Interviewer: The target is chorismate mutase from Cyanophyceae: MTVRAIRGATTATDDSAIAIQEATYELLDIIEARNHDVLYLPDVVSVIFSVTHDLRQIFPAATARHRPGWENIPLLDVQQMYVKQGLPKCIRCLIQFNTLDPALKVHHVYLHQAKGLRPDWG

The starting nanobody, numbered sequentially, is: QVQLVESGGGSVQPGGSLRLSCVVSGYTDDIRFMGWFRQVPGKGLEWVSGINLIVGLTYYADSVKGRFTISQDNAKNTVYLQMNSLKPEDTAMYYCAAAYRFALTPDRYAYWGKGTQVTVSS

Predicted starting complex, target first:
Amino acid sequence: MTVRAIRGATTATDDSAIAIQEATYELLDIIEARNHDVLYLPDVVSVIFSVTHDLRQIFPAATARHRPGWENIPLLDVQQMYVKQGLPKCIRCLIQFNTLDPALKVHHVYLHQAKGLRPDWG
Amino acid sequence: QVQLVESGGGSVQPGGSLRLSCVVSGYTDDIRFMGWFRQVPGKGLEWVSGINLIVGLTYYADSVKGRFTISQDNAKNTVYLQMNSLKPEDTAMYYCAAAYRFALTPDRYAYWGKGTQVTVSS
């Protein structure tokens, strides 16, 4: 048994609760879709969200916990460290999960303006 | 430059079916999400259904779940809304709309069709 992780990132269109919710749902929907073969939600250990300080209206975890299958997943929202000229309005997540296969391939998901964060992770 | 043209509206009896079509033309490289909205006289626009064009995920308002099915035909650049078990409450002008990303509110959609009327009456 080992722990693997899926990394995701996206941007919200603005600092409104609806925009943060839409960005969070979209990111998690695509993560689950692209990792359908490897990501079994009961095996998820935890999910950490980080947000840049310009997103203040709602926690991404408040959106995520109402998703089917997410009811019992430990979720944590943290403040993304400020970096000058860093990507604004950015929501990042790290999904950690148990697996029996340490060599499985995961599909990291980078959306919208966040695509530039990890061009090497395609 | 992007144009959306709806068709398939009309009059039916309660319990009947209609299939709406939305043909997308023009430059579409950044369009990733399509939605259907409806407007009942005296009310605002109501989001009905949506589809992520990249991964094929479909979404439905609670009022239409189990009765409506959204789908796409990429070869024809067309999105469909199959409406079954129609009720008088479904009477509305139906609009297709396109967005750069997942969205549930009208102000997030960049391109709109002119609408097609659906009337359900005995």

Designer: All structures and binding changes here are computational predictions, not measurements.

Interviewer: Is V55->G + R108->K an upgrade?

Designer: No, a large predicted downgrade. Binder V55, in CDR2, grazes target I30 and R34. R108, in CDR3, hydrogen-bonds to target T13 and S16 and forms salt bridges with D14 and E22. The variant has no reliable placement, so neither mutation can be singled out.

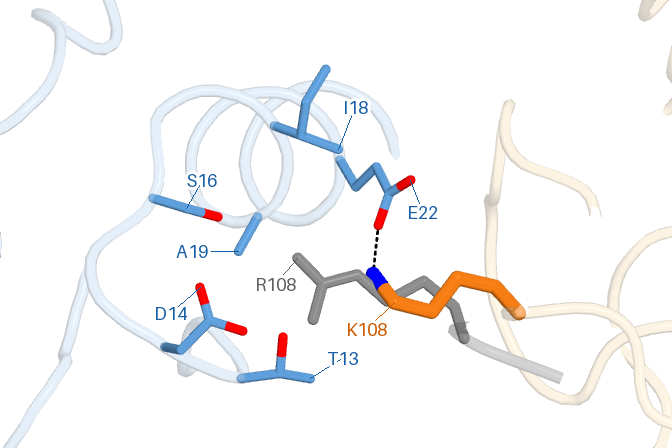
R108->K near target T13, D14, S16 and E22, with the old side chain gray, the new one orange and target residues blue. The close-ups each come from a single predicted structure, whose polar contacts are dashed; the discussion ignores those that don't recur across predictions.

Interviewer: Characterise the effect of F102->G + T105->G.

Designer: Strongly unfavourable in the model, with no dependable pose. In CDR3, F102 rests against target E22 and E26, and T105 against I18. Glycines remove both side chains and may loosen the loop.

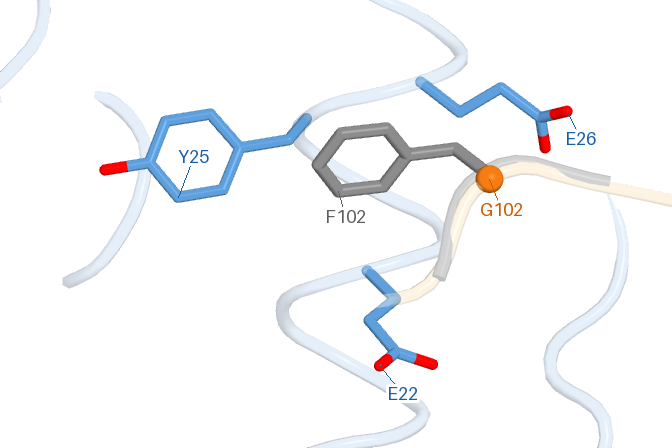
F102->G overlaid on the earlier pose, with target E22, Y25 and E26.

Interviewer: Is L57->S + L104->F tolerated?

Designer: Yes, predicted affinity even improves, making this the incumbent. In CDR2, serine gives up leucine's packing against target D29 and A33, only brushing D29. In CDR3, F104 keeps the backbone hydrogen bond to target E22 and adds packing against E22 and Y25. Binder V55 gains contact with D29, while F102 gains Y25 but loses its backbone bond to E26. Broader aromatic contact plausibly helps, though the mutations share the credit.

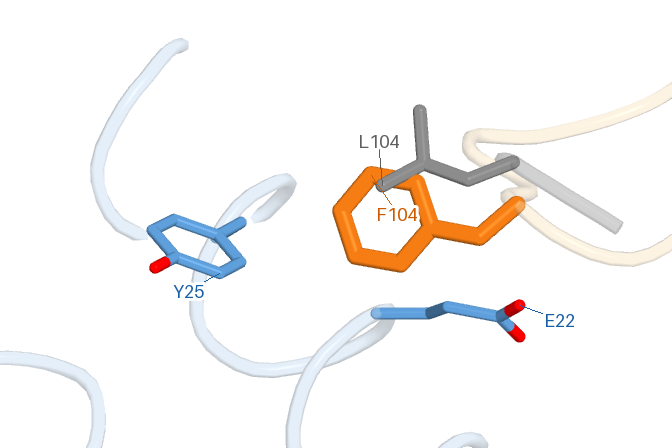
L104->F beside target E22 and Y25.

Interviewer: True or false: F102->I + R108->H binds about as well as the incumbent?

Designer: False; it is predicted to bind far worse, and its placement is uncertain. Isoleucine replaces a flat ring lying against target E22, Y25 and E26. Histidine, shorter than arginine and mostly neutral, is poorly suited to bridging target D14 and E22.

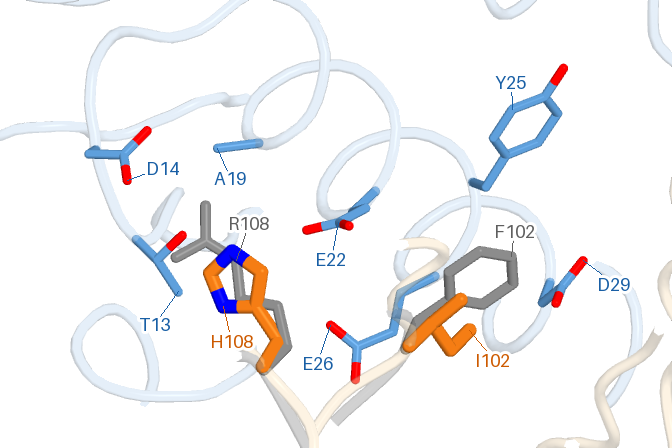
F102->I + R108->H overlaid on the earlier pose, with target D14, E22, Y25 and E26.

Interviewer: Is V55->K + R101->N a gain-of-binding variant?

Designer: No, modelled binding drops sharply, with no trustworthy pose. Lysine puts a charge where valine meets target D29, I30 and A33. In CDR3, R101 hydrogen-bonds to the target's T11 backbone, lies against T13 and H112, and pairs with E26. Asparagine lacks its reach and charge.

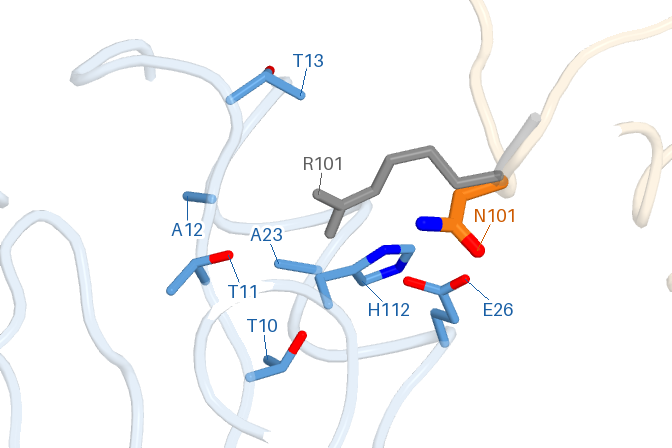
R101->N overlaid on the earlier pose, with target T11, T13, E26 and H112.

Interviewer: Does N52->S + S57->R improve, impair or maintain binding?

Designer: It likely impairs it. In CDR2, position 52 loses its faint contact with target D29 and I30. R57 forms a salt bridge with D29 but sits near the target's positive R67, and binder F104 loses contact with Y25. Repulsion and lost packing may outweigh the new bridge.

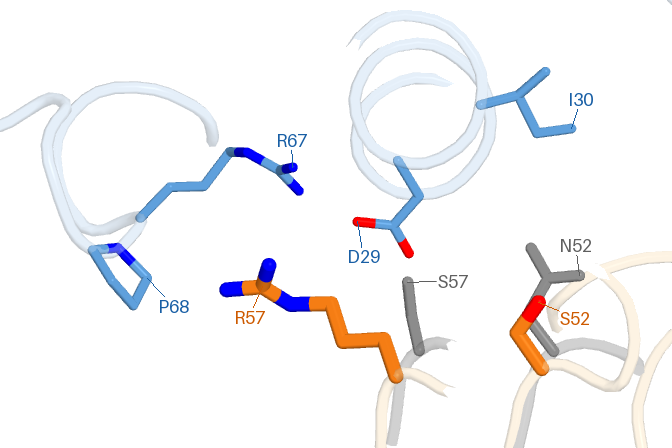
N52->S + S57->R near target D29, I30 and R67.

Interviewer: Would A103->E be an upgrade?

Designer: No, a steep computed downgrade, without a settled pose. This CDR3 alanine just reaches target E22. Glutamate would bring extra bulk and a like charge beside it.

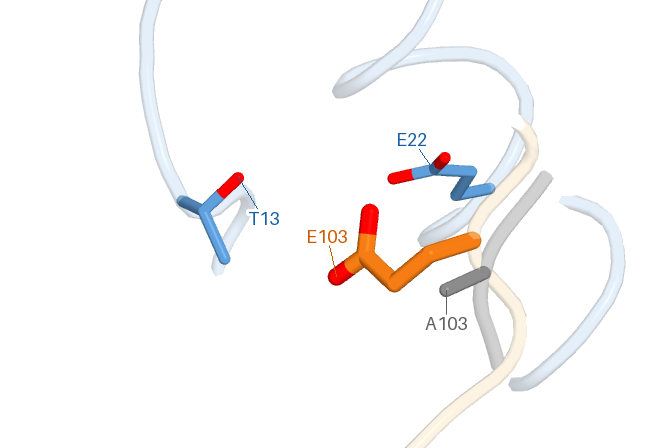
A103->E overlaid on the earlier pose, with target T13 and E22.

Interviewer: How does F102->H + R108->K affect binding?

Designer: Favourably, by prediction, and it becomes the incumbent. H102 retains the packing against target E22, Y25 and E26 and restores the backbone bond to E26. K108 keeps both salt bridges, dropping the T13 hydrogen bond but settling against E22. Binder Y59 loses packing with D29. A polar ring may suit this acidic surface, though neither mutation is isolated.

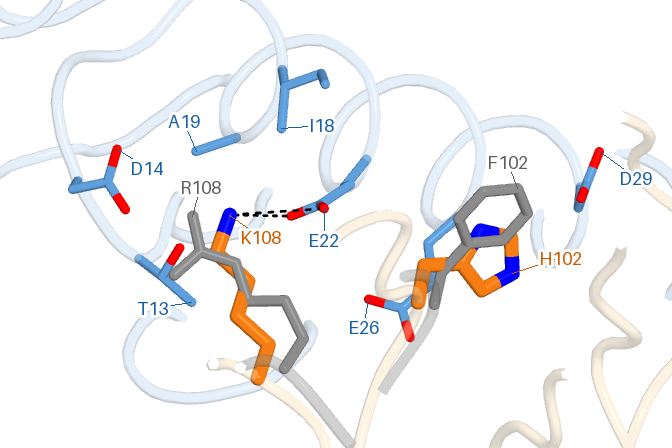
F102->H + R108->K with target D14, E22, E26 and D29.

Interviewer: Is A103->N tolerated?

Designer: No, much of the predicted affinity goes, along with any clear pose. Asparagine is neutral yet fails like glutamate, suggesting that space beside target E22, or the loop's shape, favours alanine.

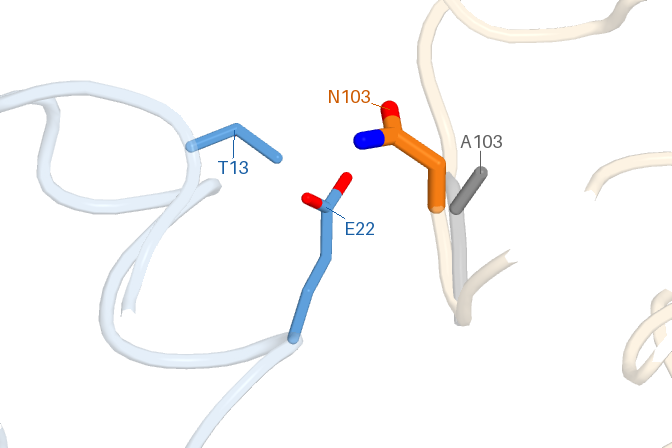
A103->N overlaid on the earlier pose, with target T13 and E22.

Interviewer: True or false: S57->G + H102->F roughly matches the incumbent?

Designer: False; modelled binding is far worse. Glycine loses the hydrogen bond S57 now makes to target D29. F102 keeps its packing but loses the backbone bond to E26. Binder Y59 trades packing against Y25 for D29, K108 loses E22 packing, and R101 and K108 gain hydrogen bonds to target H112 and T13. Phenylalanine served earlier designs, so these mixed shifts only partly explain the drop.

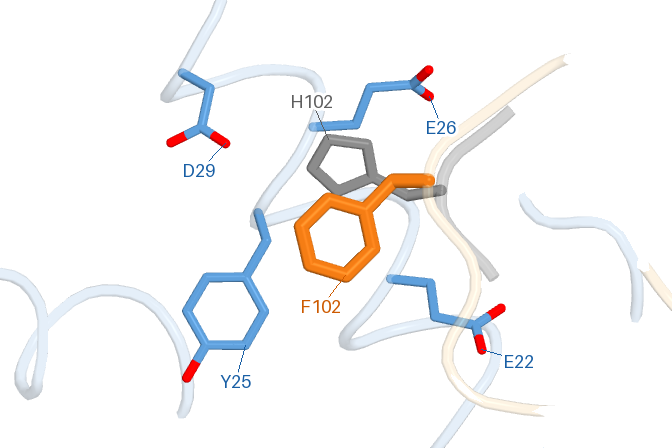
H102->F beside target E22, Y25, E26 and D29.

Interviewer: Does S57->Y + H102->N gain binding?

Designer: No, it loses heavily in the prediction. Tyrosine swaps the hydrogen bond to target D29 for packing against D29 and R67. N102 keeps the backbone bond to target E26 but no longer covers Y25, so that bond alone seems insufficient.

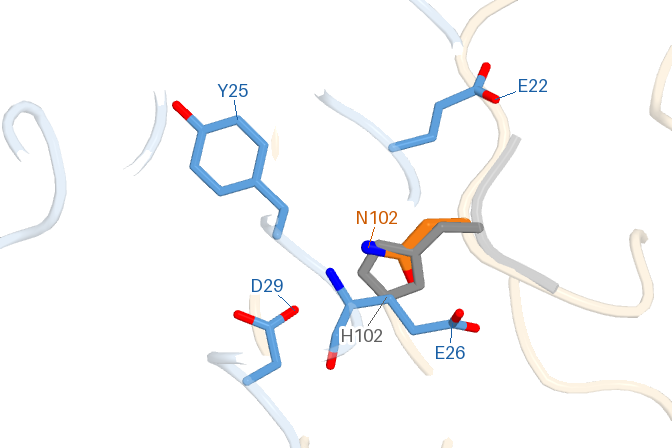
H102->N beside target E22, Y25, E26 and D29.

Interviewer: What is your estimate for R101->Y?

Designer: It likely impairs binding severely; no convincing pose emerges. Arginine reaches the target's T11 backbone while lying along T13 and H112. A rigid, neutral ring probably cannot reproduce that fit.

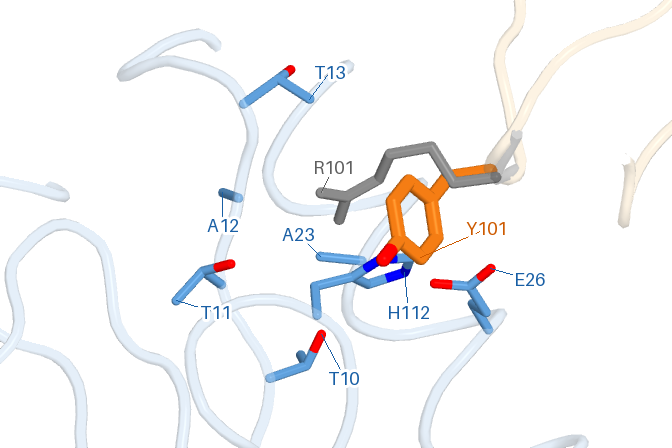
R101->Y overlaid on the earlier pose, with target T11, T13, E26 and H112.

Interviewer: Is Y59->F + R101->N an upgrade?

Designer: No, a major predicted downgrade, with placement unresolved. Y59, in CDR2, leans on target Y25 and hydrogen-bonds to D29, and phenylalanine lacks the hydroxyl for that bond. With R101 also replaced, the hydroxyl's own worth remains unknown.

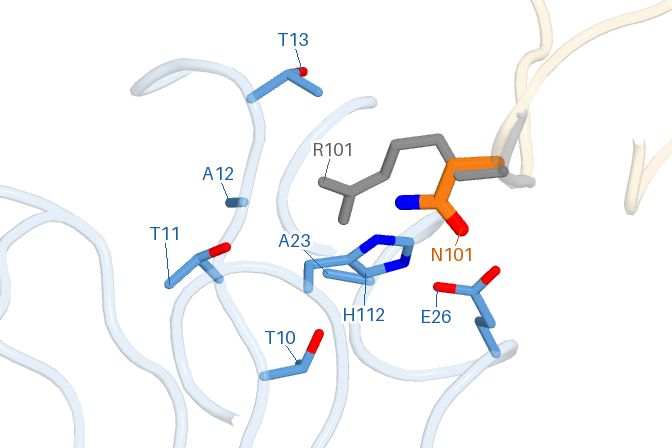
R101->N overlaid on the earlier pose, with target T11, T13 and H112.

Interviewer: Characterise N52->S alone.

Designer: Favourable: predicted binding improves, giving a new incumbent. N52 only skims target E26, serine makes no steady contact, and binder K108 loses its E22 packing, so these changes don't explain the gain. It does point to S57->R as round six's problem, although the background differs.

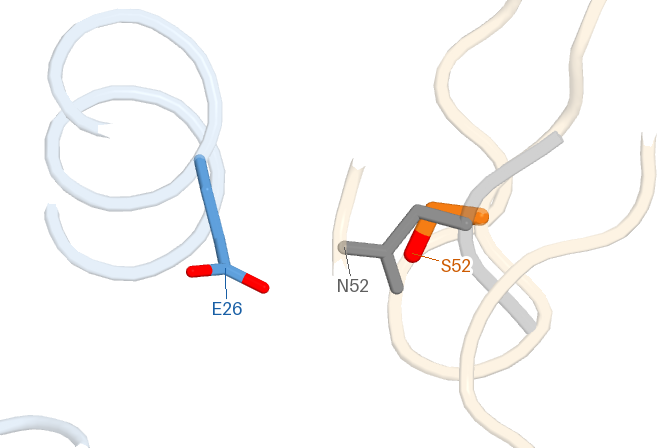
N52->S near target E26.

Interviewer: Is R101->M + H102->L tolerated?

Designer: No, computed affinity falls steeply and the pose is indeterminate. In the incumbent, R101 pairs with target E26, and H102 hydrogen-bonds to E26 and D29. Hydrophobic side chains cannot supply those polar partners.

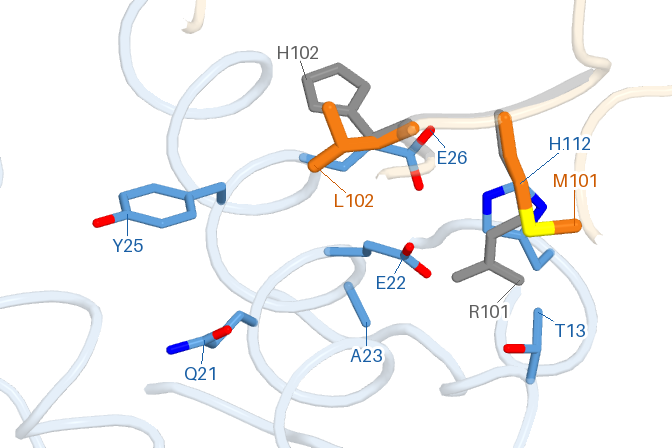
R101->M + H102->L overlaid on the earlier pose, with target T13, E22, Y25, E26 and H112.

Interviewer: True or false: S57->V + F104->H binds about like the incumbent?

Designer: False; expected binding is far weaker, with no credible pose. Valine lacks serine's hydroxyl for target D29. Histidine is smaller and more polar than F104, which spans target I18, E22 and Y25. Either loss could matter.

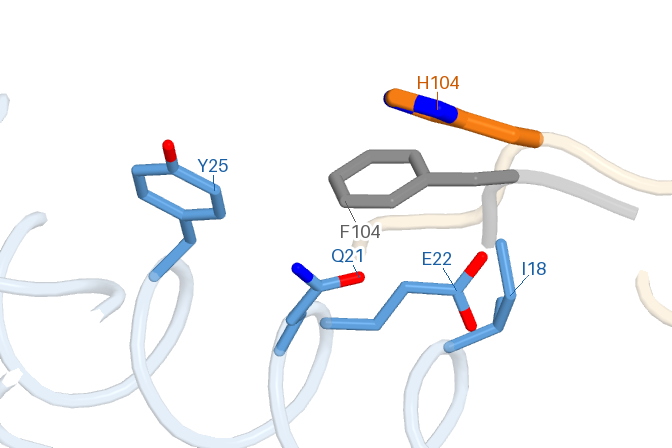
F104->H overlaid on the earlier pose, with target I18, Q21, E22 and Y25.

Interviewer: Which design comes out best?

Designer: The round fourteen design, carrying N52->S + L57->S + F102->H + L104->F + R108->K. It has a confident modelled interface and far better predicted binding than the start: QVQLVESGGGSVQPGGSLRLSCVVSGYTDDIRFMGWFRQVPGKGLEWVSGISLIVGSTYYADSVKGRFTISQDNAKNTVYLQMNSLKPEDTAMYYCAAAYRHAFTPDKYAYWGKGTQVTVSS

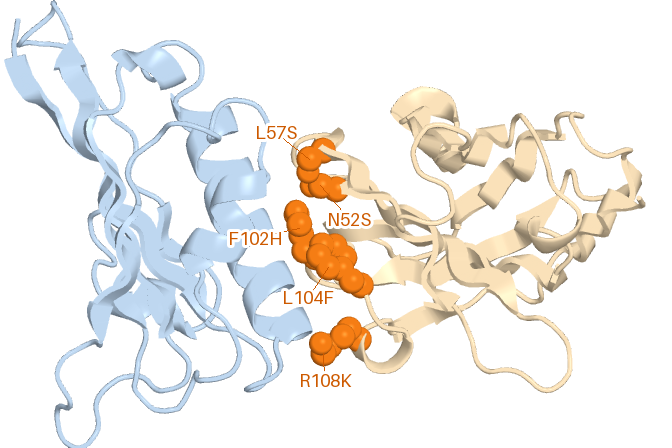
The final complex, with the target pale blue, the binder pale orange and side chains differing from the start as orange spheres.

Interviewer: What does this target want from a binder?

Designer: The predictions favour positive charges and hydrogen-bond donors facing its acidic residues, with rings against its helical surface. In CDR3, that means R101 reaching target T11 and E26, K108 bridging D14 and E22, H102 bonding to E26 and D29, and F104 and T105 covering I18, with both rings meeting Y25. In CDR2, they favour S57 and Y59 bonding to target D29, V55 against I30 and A33, and serine at 52.

They disfavour replacing R101, enlarging A103, removing the ring at 102, and placing bulk or positive charge at 57, near target R67. The advice on 101, 103 and 52 is firmest, because it draws on single mutations; the rest comes from pairs.